Client: The target is a lipocalin-like domain-containing protein from Leeuwenhoekiella.

Target sequence: MLLTSNLNSCADQDLDDSVPAGEYSGTFEVTYPDGTTHDSPVTVTFEAGKTYSATGNEDRYPAGGSGTYTITDNQFKFSDENFWTAEFDWGLILNGNYAYTYKNKQLRLTKGGKDSATYTYTLNAE

Starting minibinder: QFSEELKKSMEAFKIFAEEYKKSESKDEELEDRLFQLMEKLKKRFKKAGLLLEFIIFIYYVFYN

In silico complex, binder last:
């Protein structure tokens, strides 16, 4: 029964199937409440086992991060497993919950609070 | 005794703890960061079978 054998493939569908695993490259940007902006290249890699690794740079824009992720409740949720010192803005770490869109192989992640910085990753699937 | 990876985690935690102790305004964000690092460090010590050593290390860091 071909329909029953294909059902496992189709029925195994969940929300994170819309953002394929792989390497994504693009731009990180932060805008602080005073209008100061930093932007730089970034690469974020998603593995099939729901792990991630993001590049950081010497100036920490962004700082990077790595660990596990989930996509639930229309959010991209990152759980960083690294240790960080206190002397910088931890919003520069790819960690926590981001609003996201995925369209035309572009993944956009946005985190921002009231009266705080806005952190944006604009990434294109390789 | 301590793996290289665990030593790096301990050093990073010590640096954070110094900044935490010096902070005059221990707001909710700083407390949450401390909690997150404590849990990460505890997990690594426990995985290595060194939970007593974790307790001793935390005592040393905060009560030295």
């Amino acid at each position: 029964m071909l329909l029953t054998s294909n059902l496992n493939s189709c029925a195994d569908q969940d929300l994170d199937d819309s953002v394929p695993a792989g390497e994504y490259s693009g731009t990180f940007e932060v805008t602080y409440p005073d209008g100061t902006t930093h932007d730089s290249p970034v690469t974020v890699t998603f593995e099939a086992g729901k792990t991630y690794s993001a590049t950081g740079n010497e100036d920490r824009y962004p700082a990077g991060g790595s660990g596990t992720y989930t996509i639930t409740d229309n959010q991209f949720k990152f759980s960083d497993e690294n240790f960080w010192t206190a002397e910088f803005d931890w919003g520069l770490i790819l960690n926590g919950n981001y609003a996201y869109t995925y369209k035309n192989k572009q993944l956009r992640l946005t985190k921002g609070g009231k009266d705080s910085a806005t952190y944006t990753y604009t990434l294109n699937a390789e | 005794q301590f793996s290289e990876e665990l030593k790096k985690s301990m050093e990073a935690f010590k640096i954070f703890a110094e900044e935490y102790k010096k902070s005059e305004s221990k707001d909710e964000e700083l407390e949450d960061r401390l909690f997150q690092l404590m849990e990460k460090l505890k997990k690594r010590f426990k995985k290595a079978g060194l939970l007593l050593e974790f307790i001793i290390f935390i005592y040393y860091v905060f009560y030295n």

Consultant: The structures and outcomes here are all computed, with no measured affinities behind them.

Client: The first step changes the binder's L to F at position 41, in helix 2, where leucine packs against the target's F83. What happens?

Consultant: The mutation is computed to be unfavorable, so the starting design remains the reference, the best design so far. No reliable pose emerges, but the larger ring may crowd F83.

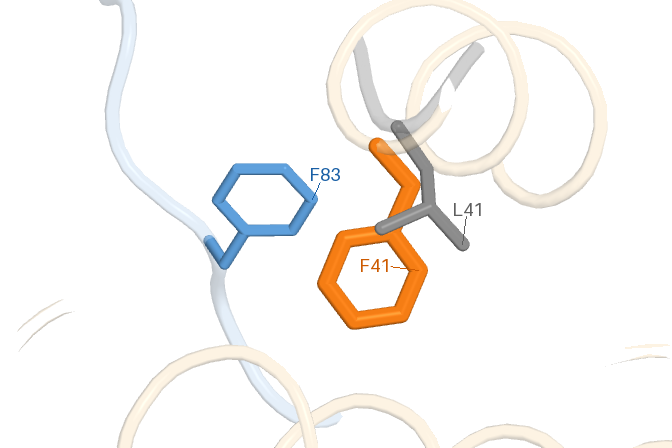
L to F at binder position 41 beside target F83, with the old side chain gray, the new one orange and target residues blue. Throughout, dashed lines are the polar contacts of just the one model drawn; the discussion ignores those that don't recur across predictions.

Client: What about L to F at position 37? This helix 2 leucine touches the target's F83 and W90.

Consultant: That is also computed to be unfavorable. The binder's placement is uncertain, though a rigid ring may fit against those aromatics less easily than leucine does.

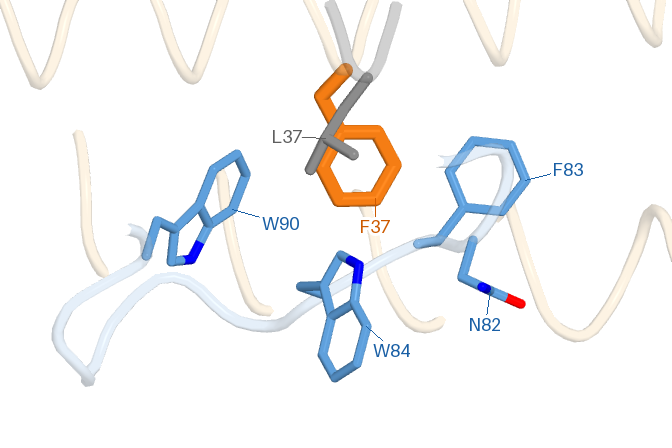
L to F at position 37, with target N82, F83, W84 and W90.

Client: In helix 1, F16 rests against the target's A86 and W90. How does F to M at position 16 fare?

Consultant: It is computed to be about neutral, and the reference stays. Without a dependable pose, I cannot say whether methionine takes over the ring's contacts.

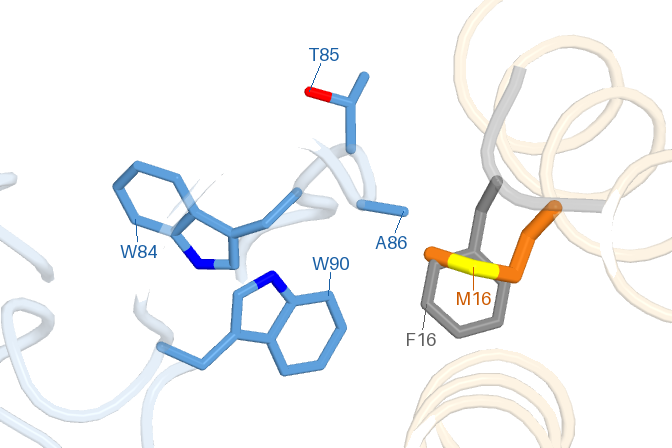
F to M at position 16, with target W84, T85, A86 and W90.

Client: And R to E at position 44? This helix 2 arginine hydrogen-bonds to the target's E81 backbone and lies against F83.

Consultant: The charge reversal is computed to be unfavorable. The pose is unresolved, but glutamate cannot donate that hydrogen bond, and it may be repelled by the target's acidic D80 and E81.

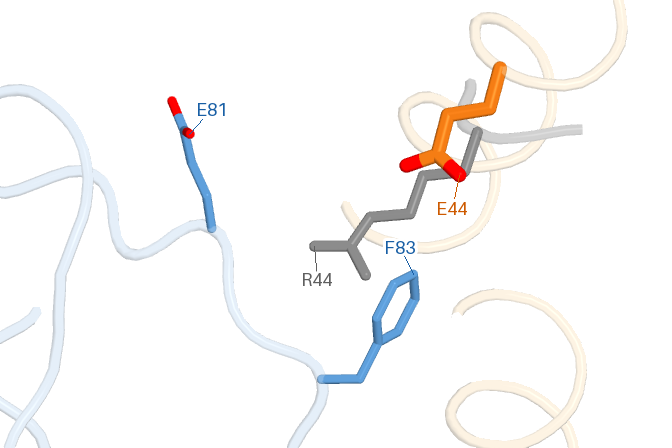
R to E at position 44, with target E81 and F83.

Client: Back at the leucine touching target F83, what does L to S at position 41 do?

Consultant: Serine is computed to be unfavorable, again with no trustworthy pose. Since both a larger ring and a small polar group lose, this spot probably suits a medium-sized hydrophobic side chain.

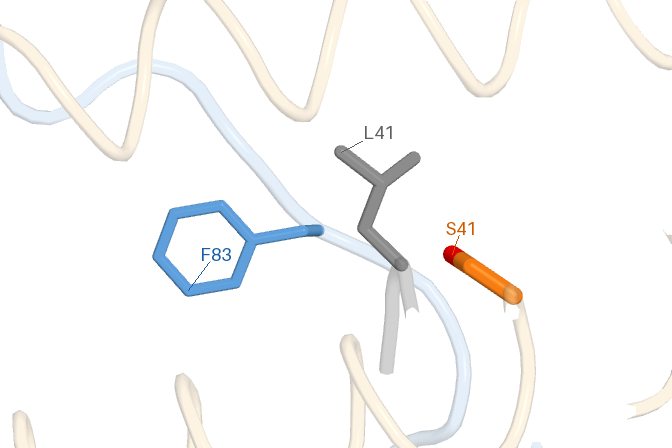
L to S at position 41, with target F83.

Client: The next step is S to A at position 9, in helix 1. The serine also contacts target F83.

Consultant: This is computed to be strongly favorable and becomes the reference. A9 keeps the contact, and the binder's A12 and F13 now reach F83 too. Its R33 gains a hydrogen bond to the target's A86 backbone, while I15 leaves target T85. Removing a hydroxyl beside an aromatic ring probably allows closer nonpolar packing, and alanine may also steady the helix.

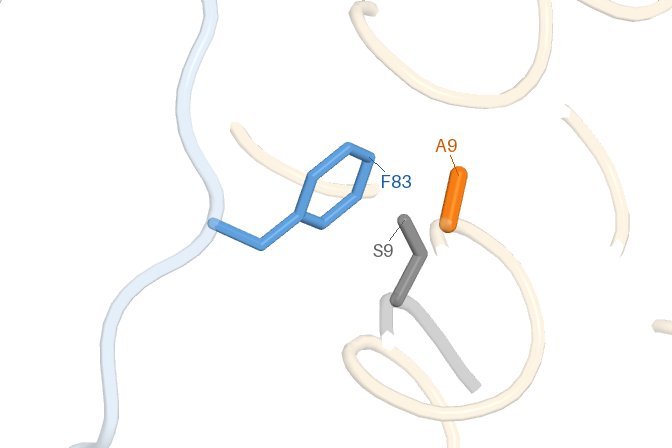
S to A at position 9, with target F83.

Client: How about K to D at position 40, in helix 2? The lysine forms a salt bridge with target D80, hydrogen-bonds to the D80 and N82 backbones, and packs against E81 and F83.

Consultant: Aspartate is computed to be strongly unfavorable. No binding arrangement is predicted with confidence. The likely trouble is a short, negative side chain facing an acidic patch, unable to supply any of lysine's polar bonds.

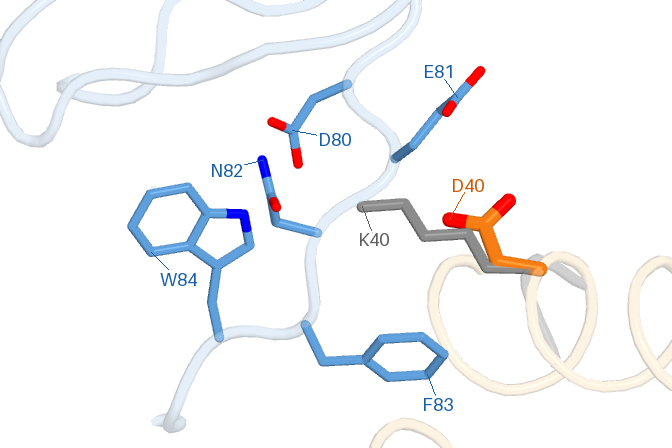
K to D at position 40, with the variant laid onto the earlier design's pose beside target D80 to W84.

Client: What of R to K at position 44, where arginine meets the target's E81 backbone and F83?

Consultant: Though it keeps the charge, this mutation is computed to be unfavorable. K44 still touches F83 but loses the hydrogen bond. Taken with the glutamate result, that suggests arginine's reach and hydrogen-bonding tip matter beyond its charge.

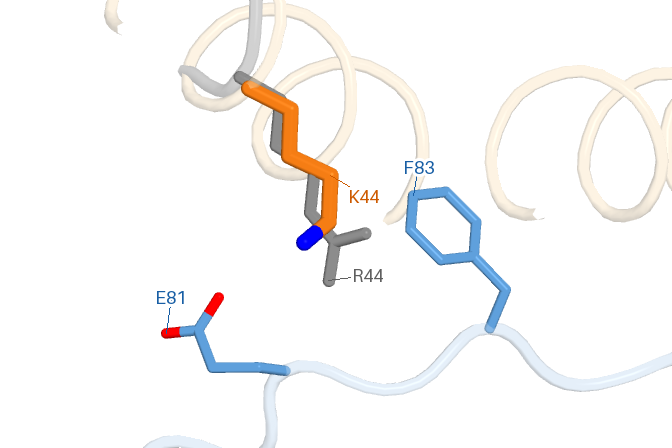
R to K at position 44, with target E81 and F83.

Client: And K to M at position 40, replacing the lysine that bonds to target D80 and N82?

Consultant: The effect is computed to be strongly unfavorable. Methionine packs against the target's E81, N82 and F83, but the salt bridge and hydrogen bonds disappear. The binder's I15 regains T85, while F13 loses F83 and R33 loses its bond to A86. As with aspartate, the missing ammonium group seems decisive.

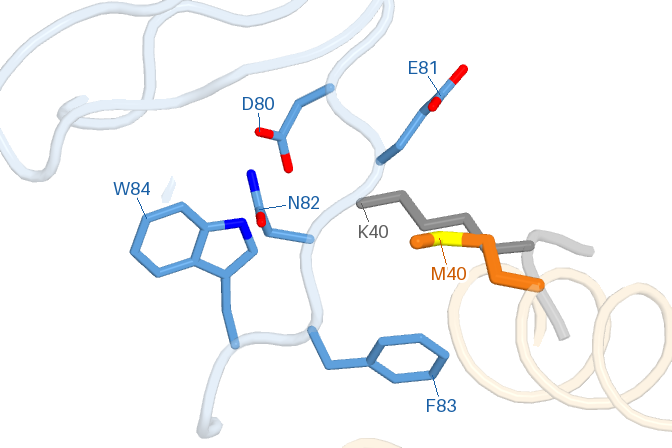
K to M at position 40, with target D80 to W84.

Client: In helix 2, R33 hydrogen-bonds to the target's A86 and F88 backbones and leans on W90. What comes of R to K at position 33?

Consultant: Lysine is computed to be strongly favorable, giving a new reference that also retains A9. It makes the same contacts, and the binder's Q36 now touches W90. Its compact tip may fit the target's loop better, but such similar contacts do not fully explain so large a gain.

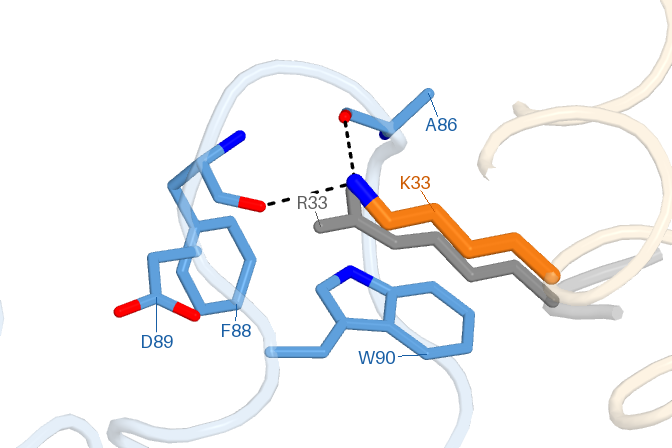
R to K at position 33, with target A86, F88, D89 and W90.

Client: What about L to D at position 37, the leucine against target F83 and W90?

Consultant: That step is computed to be strongly unfavorable. D37 touches F83 but not W90, which the binder's E29 now contacts. K33 loses its backbone hydrogen bonds, and E19 loses a contact with target T85. A carboxylate is probably costly to shield from water beside these rings, and its effects seem to spread.

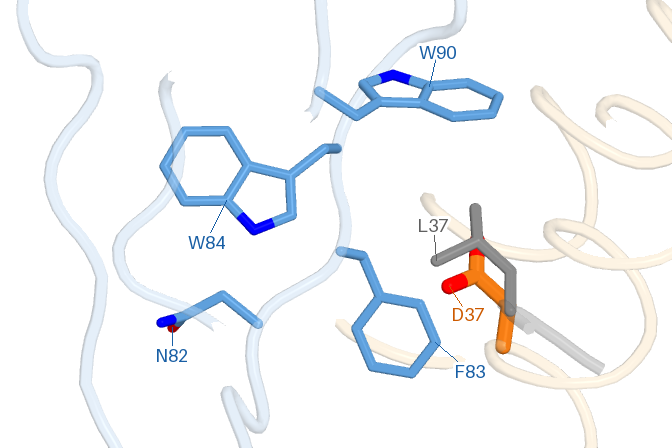
L to D at position 37, with target N82, F83, W84 and W90.

Client: Helix 1 has A12 touching target F83. How does A to I at position 12 turn out?

Consultant: It is computed to be favorable and joins A9 and K33 in the reference. Isoleucine reaches the target's W84 as well as F83. The binder's I15 returns to T85, and E19 shifts from T85 to E87. The larger hydrophobic group probably fills space that alanine leaves open.

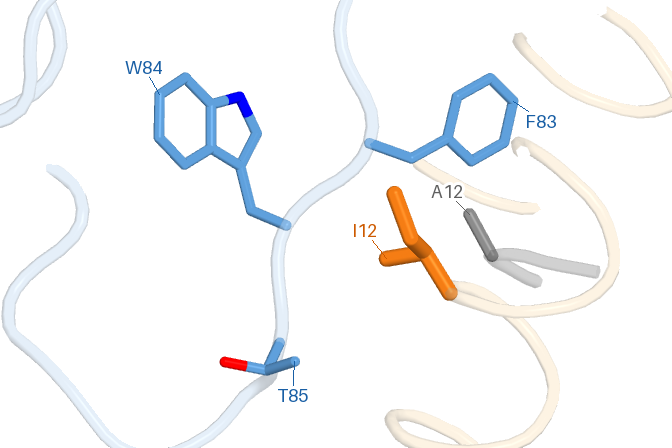
A to I at position 12, with target F83, W84 and T85.

Client: F16 now packs against the target's T85, A86 and W90. What does F to A at position 16 do?

Consultant: The mutation is computed to be roughly neutral and is not kept. Alanine only grazes A86. The binder's I12 moves from W84 to T85, I15 loses T85, and E19 loses a hydrogen bond to the A86 backbone, while K33 gains packing against A86. That rearrangement may compensate, and the ring appears dispensable.

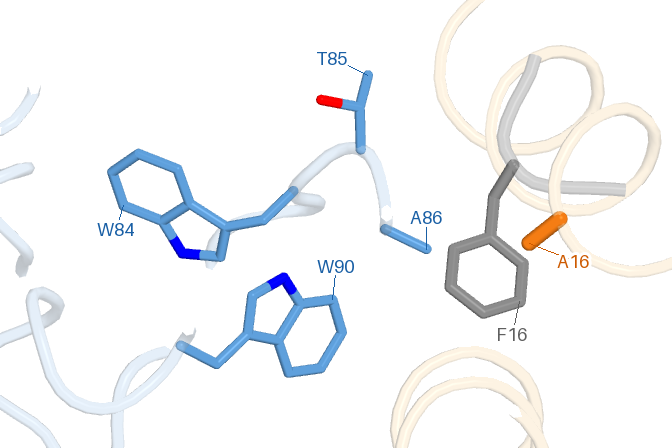
F to A at position 16, with target W84, T85, A86 and W90.

Client: And K to H at position 33, where lysine bonds to the target's A86 and F88 backbones and touches W90?

Consultant: Histidine is computed to be unfavorable. It stays against W90, but the hydrogen bonds go, as does the contact between binder Q36 and W90. Shorter and mostly uncharged, it probably cannot reach the backbone oxygens available to lysine and arginine.

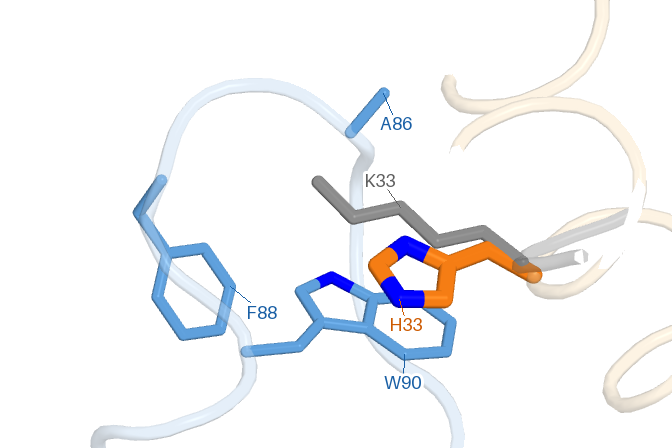
K to H at position 33, with target A86, F88 and W90.

Client: What happens with I to E at position 15? This helix 1 isoleucine rests on target T85.

Consultant: The outcome is computed to be strongly unfavorable. Glutamate finds no lasting partner on the target. The binder's I12 also loses W84, and E19 loses both its packing and its hydrogen bond with A86. Isoleucine's nonpolar contact may help hold this stretch of helix against the loop.

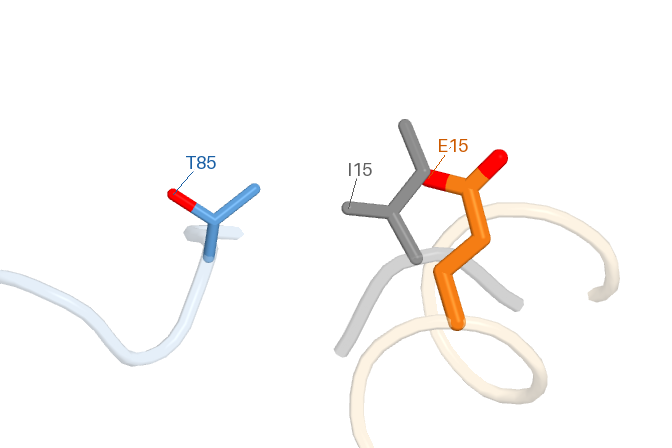
I to E at position 15, with target T85.

Client: E19, in helix 1, hydrogen-bonds to the target's A86 backbone and packs against A86 and the like-charged E87. How about E to K at position 19?

Consultant: The swap is computed to be strongly unfavorable. Lysine forms a salt bridge with E87 and still touches A86, but the backbone hydrogen bond is lost. The binder's I12 and I15 also come away from W84 and T85. Glutamate's bond probably positions the helix, which an exposed salt bridge cannot make up for.

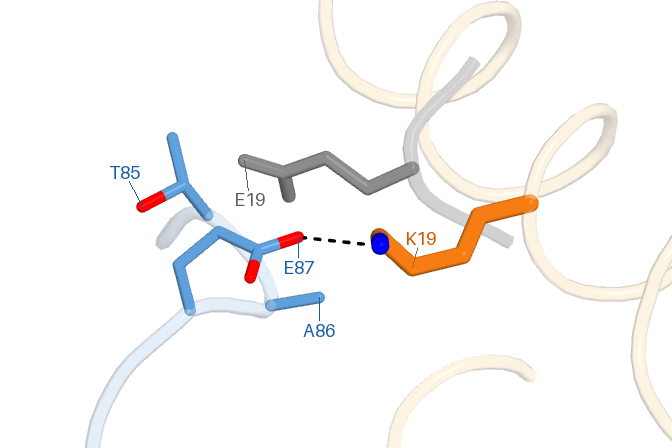
E to K at position 19, with target T85, A86 and E87.

Client: What about L to K at position 37, replacing the leucine that meets target F83 and W90?

Consultant: This one is computed to be strongly unfavorable, and it yields no reliable pose. With phenylalanine and aspartate also losing here, the position appears to need both leucine's nonpolar character and its shape.

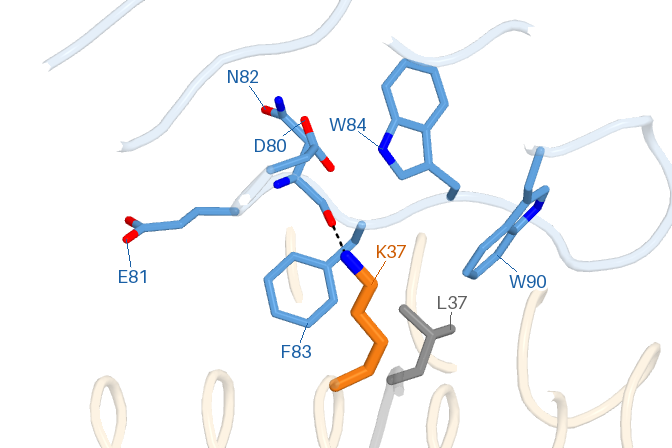
L to K at position 37, with target D80 to W84 and W90.

Client: And F to L at position 16, where the ring contacts target T85, A86 and W90?

Consultant: Leucine is computed to be strongly unfavorable. It touches only A86, while the binder's I12 loses W84, I15 loses T85 and E19 loses its hydrogen bond to A86. Alanine gives up those same contacts at little cost, so they do not explain the difference.

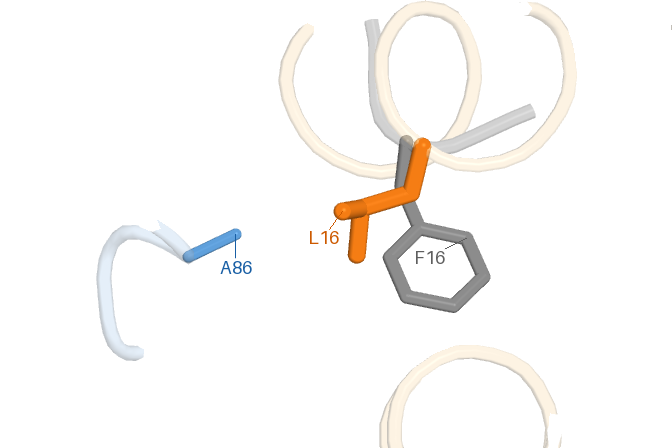
F to L at position 16, with the old binder laid onto the new pose beside target A86.

Client: Which design comes out best overall?

Consultant: The one carrying S to A at position 9, A to I at position 12 and R to K at position 33. Together they are computed to be strongly favorable relative to the start, and the interface is predicted with confidence.

Final sequence: QFSEELKKAMEIFKIFAEEYKKSESKDEELEDKLFQLMEKLKKRFKKAGLLLEFIIFIYYVFYN

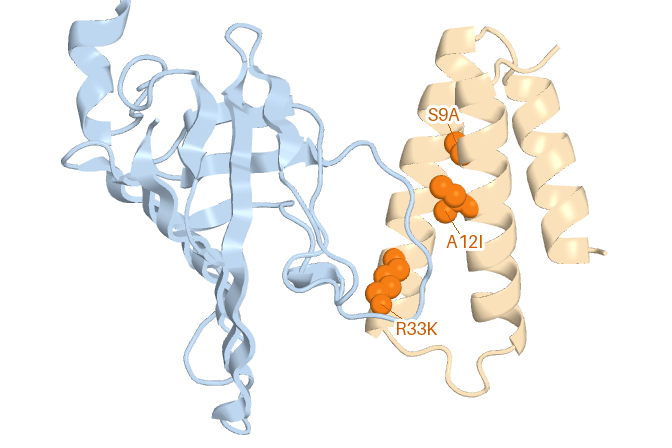
The whole final complex, with the target pale blue, the binder pale orange and side chains that differ from the start as orange spheres.

Client: So what does this target want from a binder?

Consultant: The predictions favor two helices covering the target's mostly loop segment from D80 to W90, with nonpolar packing centered on F83. On the binder, that means a small alanine at 9, isoleucine at 12 to reach W84, isoleucine at 15 against T85, and leucines at 37 and 41.

Around that packing, they favor polar side chains that bond to the target's backbone: E19 to A86, K33 to A86 and F88, K40 to D80 and N82, and R44 to E81. K40 also pairs with the charge of D80. Position 16 is less clear, since phenylalanine, methionine and alanine fare similarly where compared, yet leucine does badly.

The predictions argue against charges at 15 or 37, aromatic rings at 37 or 41, serine at 41, and giving up those backbone hydrogen bonds, even in exchange for a salt bridge.